Reshaping a nanobody against 8-oxo-dGTP diphosphatase 1

A histidine on a beta strand, flanked by small hydrophobic residues and acidic side chains, marked the site studied here on 8-oxo-dGTP diphosphatase 1 from Hyphomicrobiales. The binder was a nanobody of 117 residues. All structures and binding changes below were predicted by computation, and none was observed in an experiment.

Target sequence: MTRSPIAAAGGILTRSGPQPLIALVQRRRDDVWVLPKGKLEAGEQPIEAAVREVKEETGHDVAVHEFLGVISYQSFGTPKIARFWRMTPIGSAVQPPTPDIRDVTWLPLPRAIETLTQLHEKLFLESVAAQVTAAVGWPRRLFASAATDAGSMLSSRRSA

Starting nanobody: QVQLQESGGGLVQPGGSLRLSCAASGSISNVFMIGWYRQAPGKQREPVAISYSDGSTSYAEPVKGRFTISRDNAQNKVYLQMNSLKPEDTAVYYCWLLRPGEETPSWGQGTQVTVSS

Numbering ran sequentially along each chain, without an antibody scheme. The nanobody's framework lay against target A63, H65 and I90, while CDR1 reached the helix bearing target I47, CDR2 met target D61, and CDR3 extended to target F67. Each step made substitutions in the current lead, meaning the best nanobody so far.

The first step was Y52->F + W96->G + P105->R. In CDR2, Y52 had grazed target D61, V62 and I90, while in CDR3, W96 had rested on target A63 and P105 on target H65. With these substitutions included, the binder was predicted to underperform the starting design. No reliable pose emerged, so blaming the lost packing was only an inference.

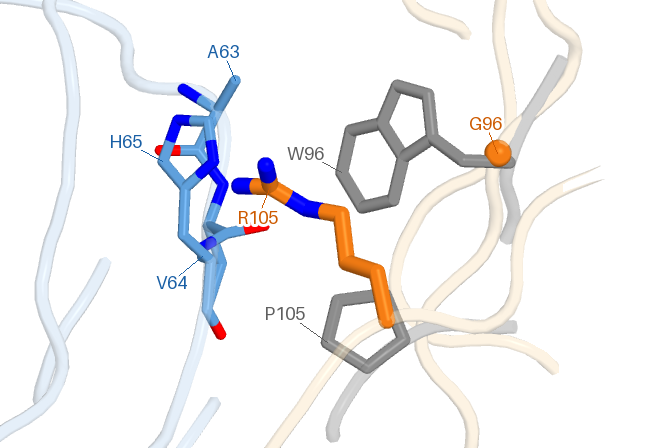
P105->R and W96->G are overlaid on the earlier pose near target A63, V64 and H65, with old side chains gray, new ones orange and target residues blue. The close-ups each come from a single predicted structure, whose polar contacts are dashed; the text goes by what most predictions agree on, which may be fewer bonds.

Next came I50->P + S58->A + P105->G. In CDR2, I50 had lain against target A63 and I90, and S58 had hydrogen-bonded to target D61 and touched I90; binder P105 had met target H65. Against the starting design, the prediction came back worse. The binder could not be placed with confidence. Proline may have distorted its strand, and alanine lacked the bonding hydroxyl, but neither effect was isolated.

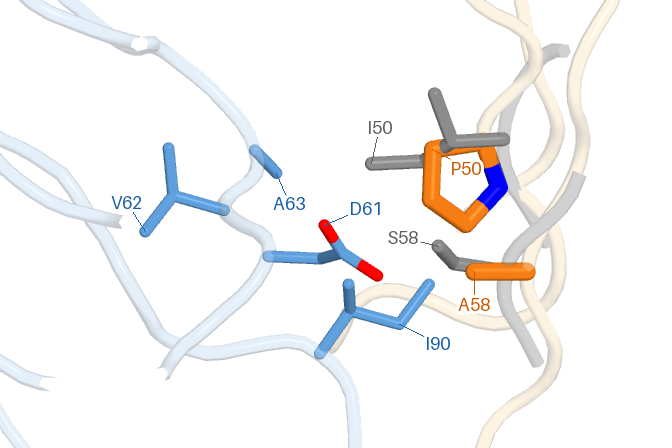
I50->P and S58->A are overlaid on the earlier pose beside target D61, V62, A63 and I90.

The third step was M33->Q + E102->D + T104->N. In CDR1, M33 had packed against target V64; in CDR3, E102 had brushed target I47 and T104 had lacked a steady partner. The modelled complex was likely tighter, and this design became the current lead. Q33 hydrogen-bonded to the backbone of target V62 and V64, and N104 to that of target F67, while D102 stayed peripheral. The amides plausibly satisfied exposed backbone groups, though this step could not divide the credit.

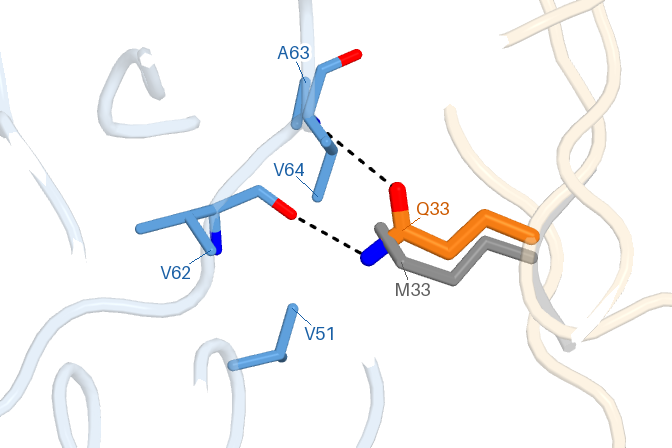
M33->Q is shown with target V51, V62, A63 and V64.

D102->K + E103->V changed neighbouring CDR3 acids. D102 had skimmed target I47, whereas E103 had touched target F67, formed a salt bridge with target R83 and made a backbone hydrogen bond to target W85. For predicted binding, the pair was detrimental. K102 still skimmed its partner, and V103 kept all but the salt bridge. Binder R45 also sat near the like-charged target R86, so poorer electrostatics were a reasonable explanation.

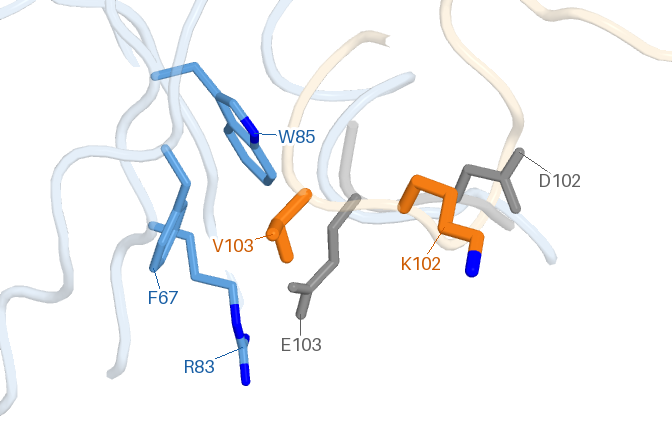
E103->V and D102->K are shown with target F67, R83 and W85.

The fifth step was S58->A + R99->G + N104->T. S58 had bonded to target D61 and touched I90, N104 had bonded to the target F67 backbone, and R99 in CDR3 had no lasting contact. As a result of these substitutions, predicted affinity was lost. No dependable pose was found, leaving the removal of those hydrogen bonds as a possible cause.

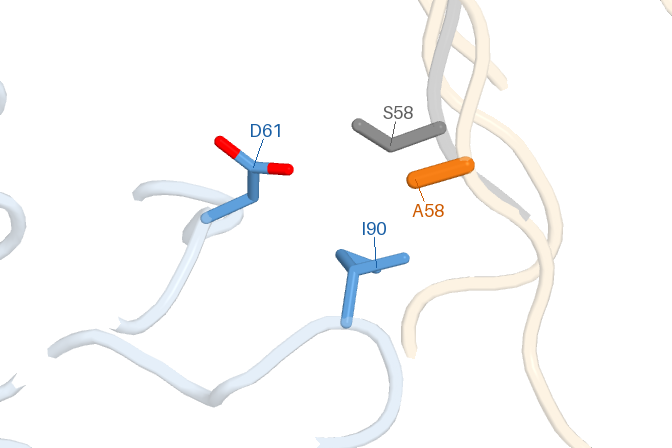
S58->A is shown with target D61 and I90.

F32->L + R99->Y followed. In CDR1, F32 had leaned on target helix residues I47, E48 and V51, while R99 had held nothing steadily. The pair likely made the nanobody a tighter binder in the model, and it was carried forward. L32 kept target I47 and E48, Y99 grazed target I47, and binder P100 gained packing against target E48. The loops may have settled better around the helix, through either substitution or both.

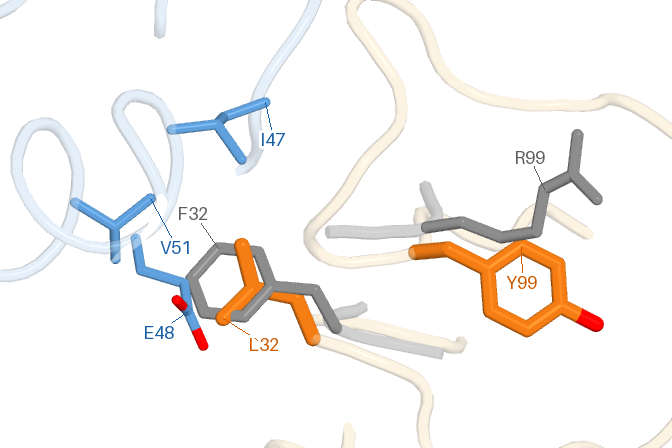
F32->L and R99->Y are shown with target I47, E48 and V51.

N30->G altered a CDR1 residue with no regular target partner. With it included, the binder was expected to track the current lead closely, and it was not kept. The pose shifted and binder N104 picked up target E66, but G30 remained out of contact, which probably explained the indifference.

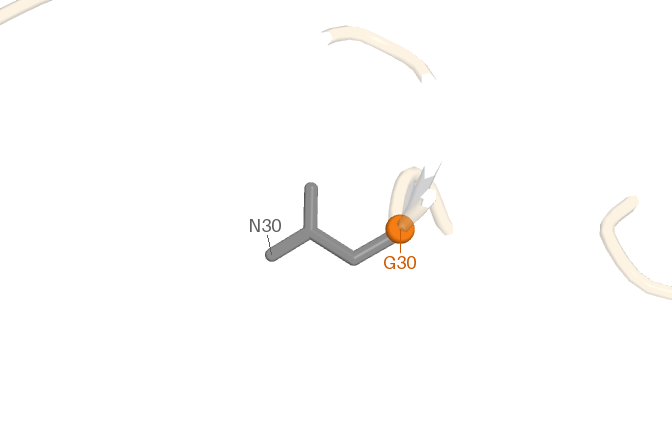
N30->G is shown with the old binder laid onto the new pose and no target residue near enough to draw.

L98->V shortened a CDR3 side chain that had packed against target I47 and V64. The computed comparison came out better, and the variant became the current lead. V98 only brushed target I47, and the pose shifted. The contacts did not explain the gain, although a smaller residue may have let the binder seat more comfortably.

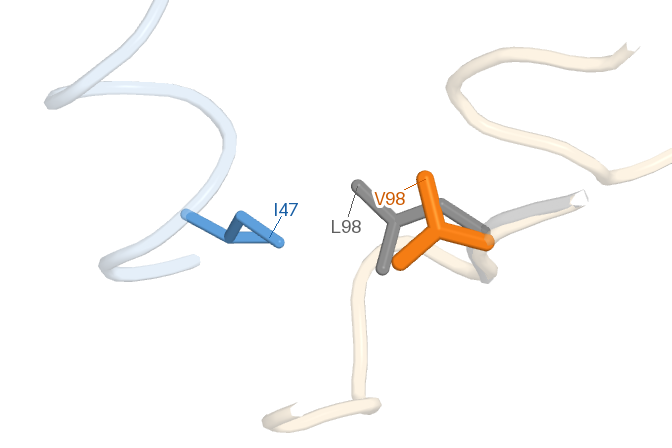
L98->V is shown near target I47, with the old binder laid onto the new pose.

Q33->M restored the original residue where glutamine had bonded to the backbone of target V62 and V64. The modelled complex was likely looser than with the current lead. M33 packed against target V51 and V64, and binder Y52 took up a bond to the target V62 backbone. This single substitution isolated the value of Q33, suggesting that the strand's backbone groups were better served by an amide than by hydrophobic cover.

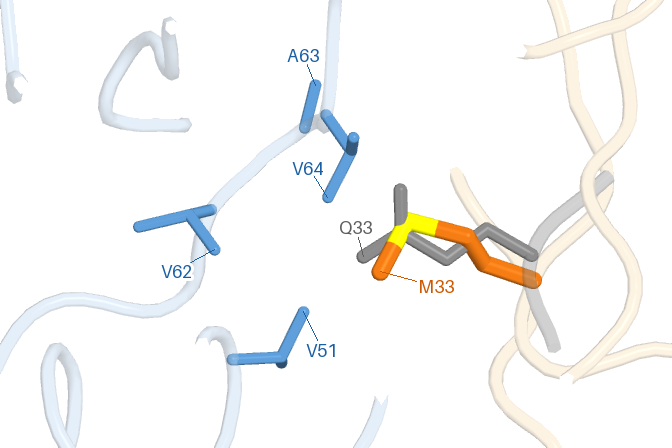
Q33->M is shown with target V51, V62, A63 and V64.

The tenth step was N30->G + Y52->F + D102->E. N30 had no steady partner, Y52 had grazed target D61, V62 and I90, and D102 had skimmed target I47 and W85. As far as predicted binding went, the set was neutral and was left behind. In a shifted pose, F52 rested on target D61, E102 brushed target I47 and G30 stayed clear. Apparently little was at stake in these marginal contacts.

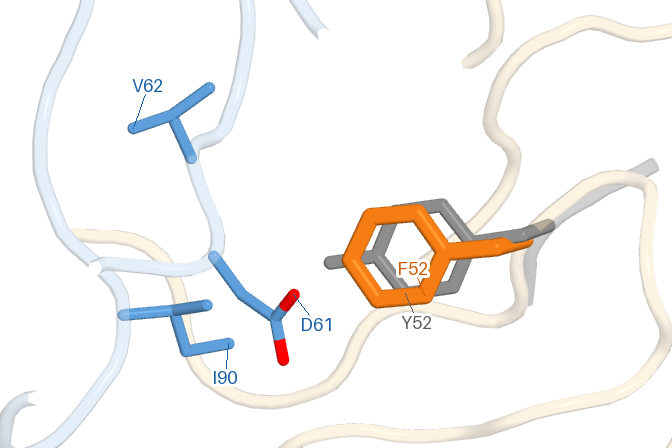
Y52->F is shown with target D61, V62 and I90.

I50->F + S58->T enlarged two CDR2 residues. I50 had packed against target A63 and I90, and S58 had bonded to target D61 while touching I90. As a result, a great deal of predicted affinity was lost. F50 retained only target I90, T58 preserved the hydrogen bond, and binder P47 lost target T88. Crowding was a plausible cause, but these modest contact changes did not account for so large a drop.

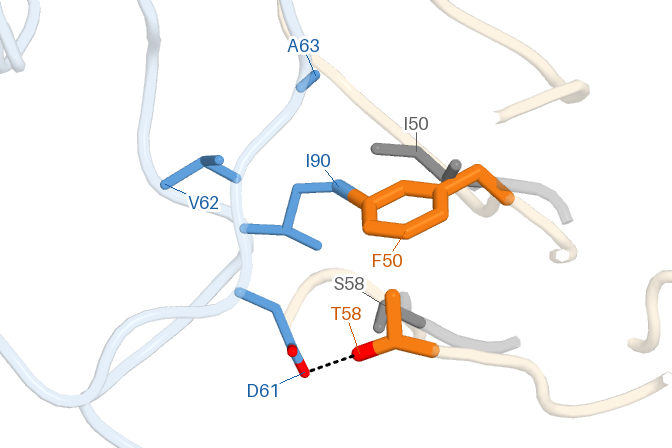
I50->F and S58->T are shown with target D61, V62, A63 and I90.

Then came W96->Y + E103->W + N104->S. W96 had rested on target A63, E103 had engaged target F67 and W85, and N104 had bonded to the target F67 backbone. The set left the binder neither tighter nor looser in prediction, and the current lead stood. In a shifted pose, W103 packed against target F67, R83 and W85 and paired backbone to backbone with F67, while Y96 and S104 made only glancing contacts. Gains and losses may have cancelled.

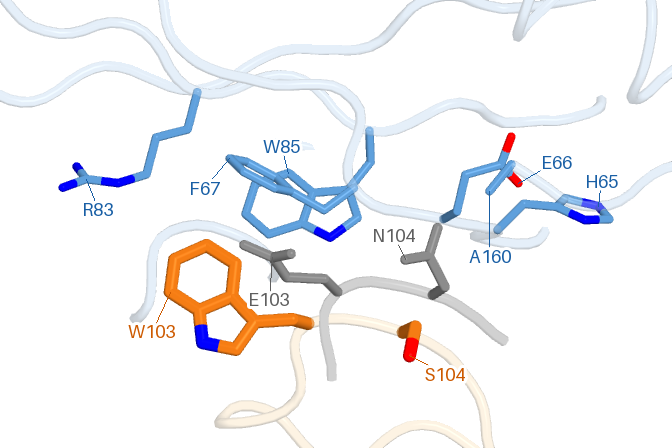
E103->W and N104->S are shown with target H65, E66, F67, R83 and W85.

The thirteenth step was Q33->Y + S58->A + D102->E. Q33 had bonded to the backbone of target V62 and V64, S58 had bonded to target D61, and D102 had lightly met target I47 and W85. With these included, the binder was predicted to fall far below the current lead. No trustworthy pose remained. Tyrosine may have been too bulky for the amide's place, but S58->A was also suspect, since every variant carrying it lacked a reliable pose.

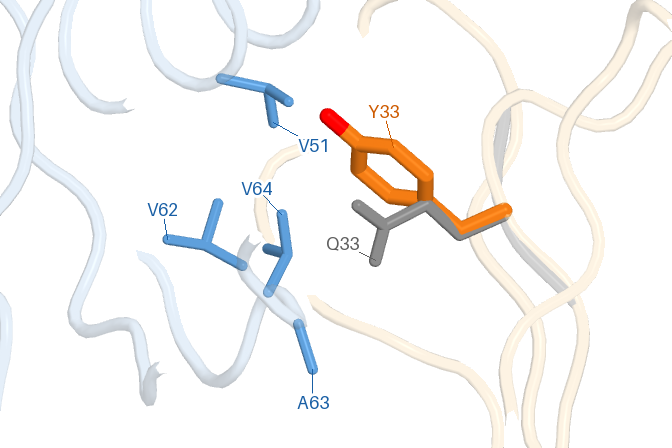
Q33->Y is overlaid on the earlier pose beside target V51, V62, A63 and V64.

Y52->R + N104->G replaced the tyrosine that had grazed target D61, V62 and I90 and the asparagine that had bonded to the target F67 backbone. Against the current lead, the prediction was equivalent, and the pair was not adopted. R52 formed a salt bridge with target D61, while G104 merely brushed target H65 and W85, and binder I50 lost target A63. The new charge pair may have offset the missing hydrogen bond.

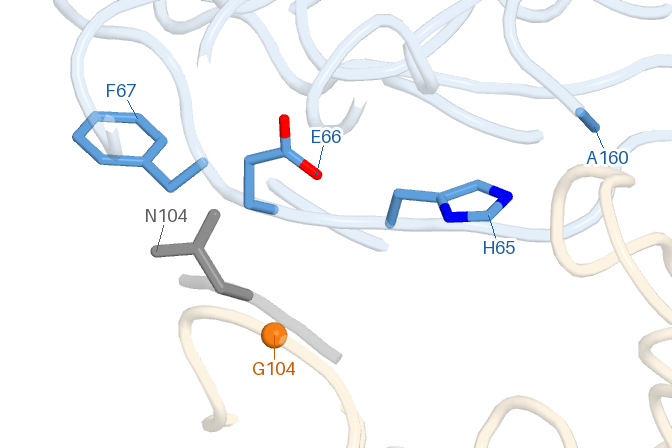
N104->G is shown with target H65, E66, F67 and A160.

Y52->F alone removed the hydroxyl from the ring lying loosely by target D61, V62 and I90. The modelled complex was likely no different, so the current lead stayed. F52 packed against target D61, and the hydroxyl had seemingly contributed little.

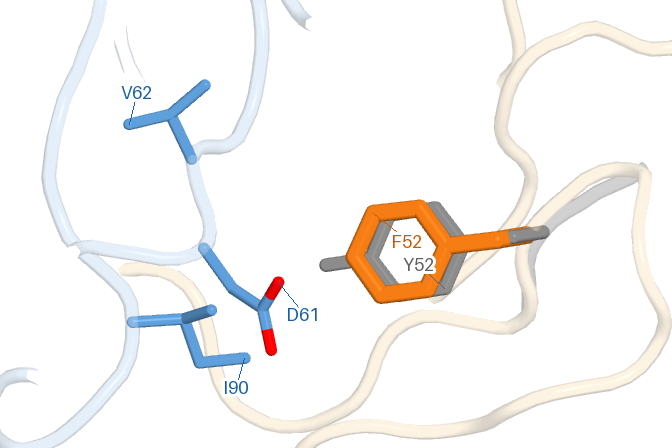
Y52->F is shown beside target D61, V62 and I90.

Y52->R alone replaced that same ring, with its faint contacts to target D61, V62 and I90. For predicted binding it was beneficial, and it was kept. R52 formed the salt bridge with target D61, and binder Q44 gained a bond to the target V136 backbone, although binder I50 again lost target A63. Charge pairing was the likely reason, and the result implied that N104->G had masked this benefit earlier.

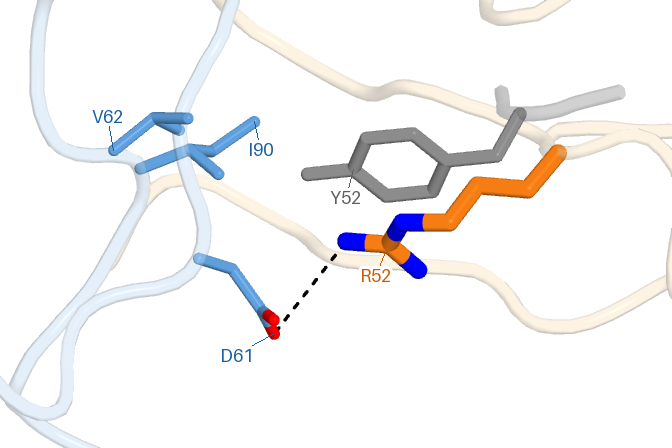
Y52->R is shown with target D61, V62 and I90.

That design was the best overall and was predicted to bind far better than the start. It carried F32->L + M33->Q + Y52->R + L98->V + R99->Y + E102->D + T104->N.

Final nanobody: QVQLQESGGGLVQPGGSLRLSCAASGSISNVLQIGWYRQAPGKQREPVAISRSDGSTSYAEPVKGRFTISRDNAQNKVYLQMNSLKPEDTAVYYCWLVYPGDENPSWGQGTQVTVSS

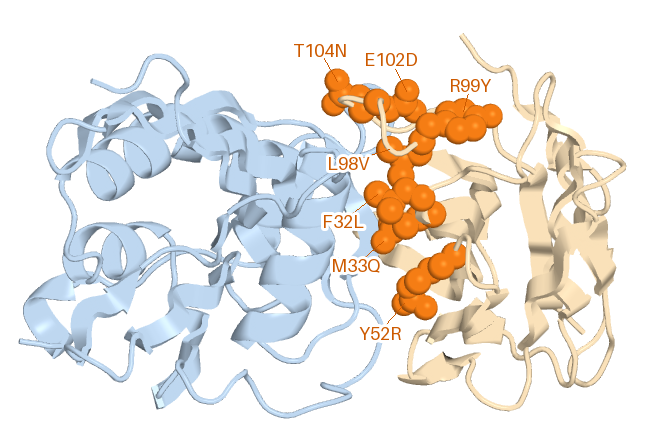
The whole final complex is shown with the target pale blue, the binder pale orange and side chains that differ from the start as orange spheres.

The predictions favored polar partners along the target's central strand: an amide at binder position 33 for the backbone of target V62 and V64, another at 104 for the backbone of target F67, and arginine at 52 for target D61, probably helped by serine at 58. Around these, binder Y37, P47, I50, W96 and P105 covered target A63, H65 and I90. Near the target helix, the predictions favored valine over leucine at binder position 98, and leucine at 32 together with tyrosine at 99.

They disfavored methionine at binder position 33 and glycine at 104. On the weaker evidence of combined substitutions, they also argued against removing the hydroxyl at 58, putting proline or an aromatic ring at 50, stripping the ring from 96, replacing proline at 105, and trading the acids at 102 and 103 for lysine and valine.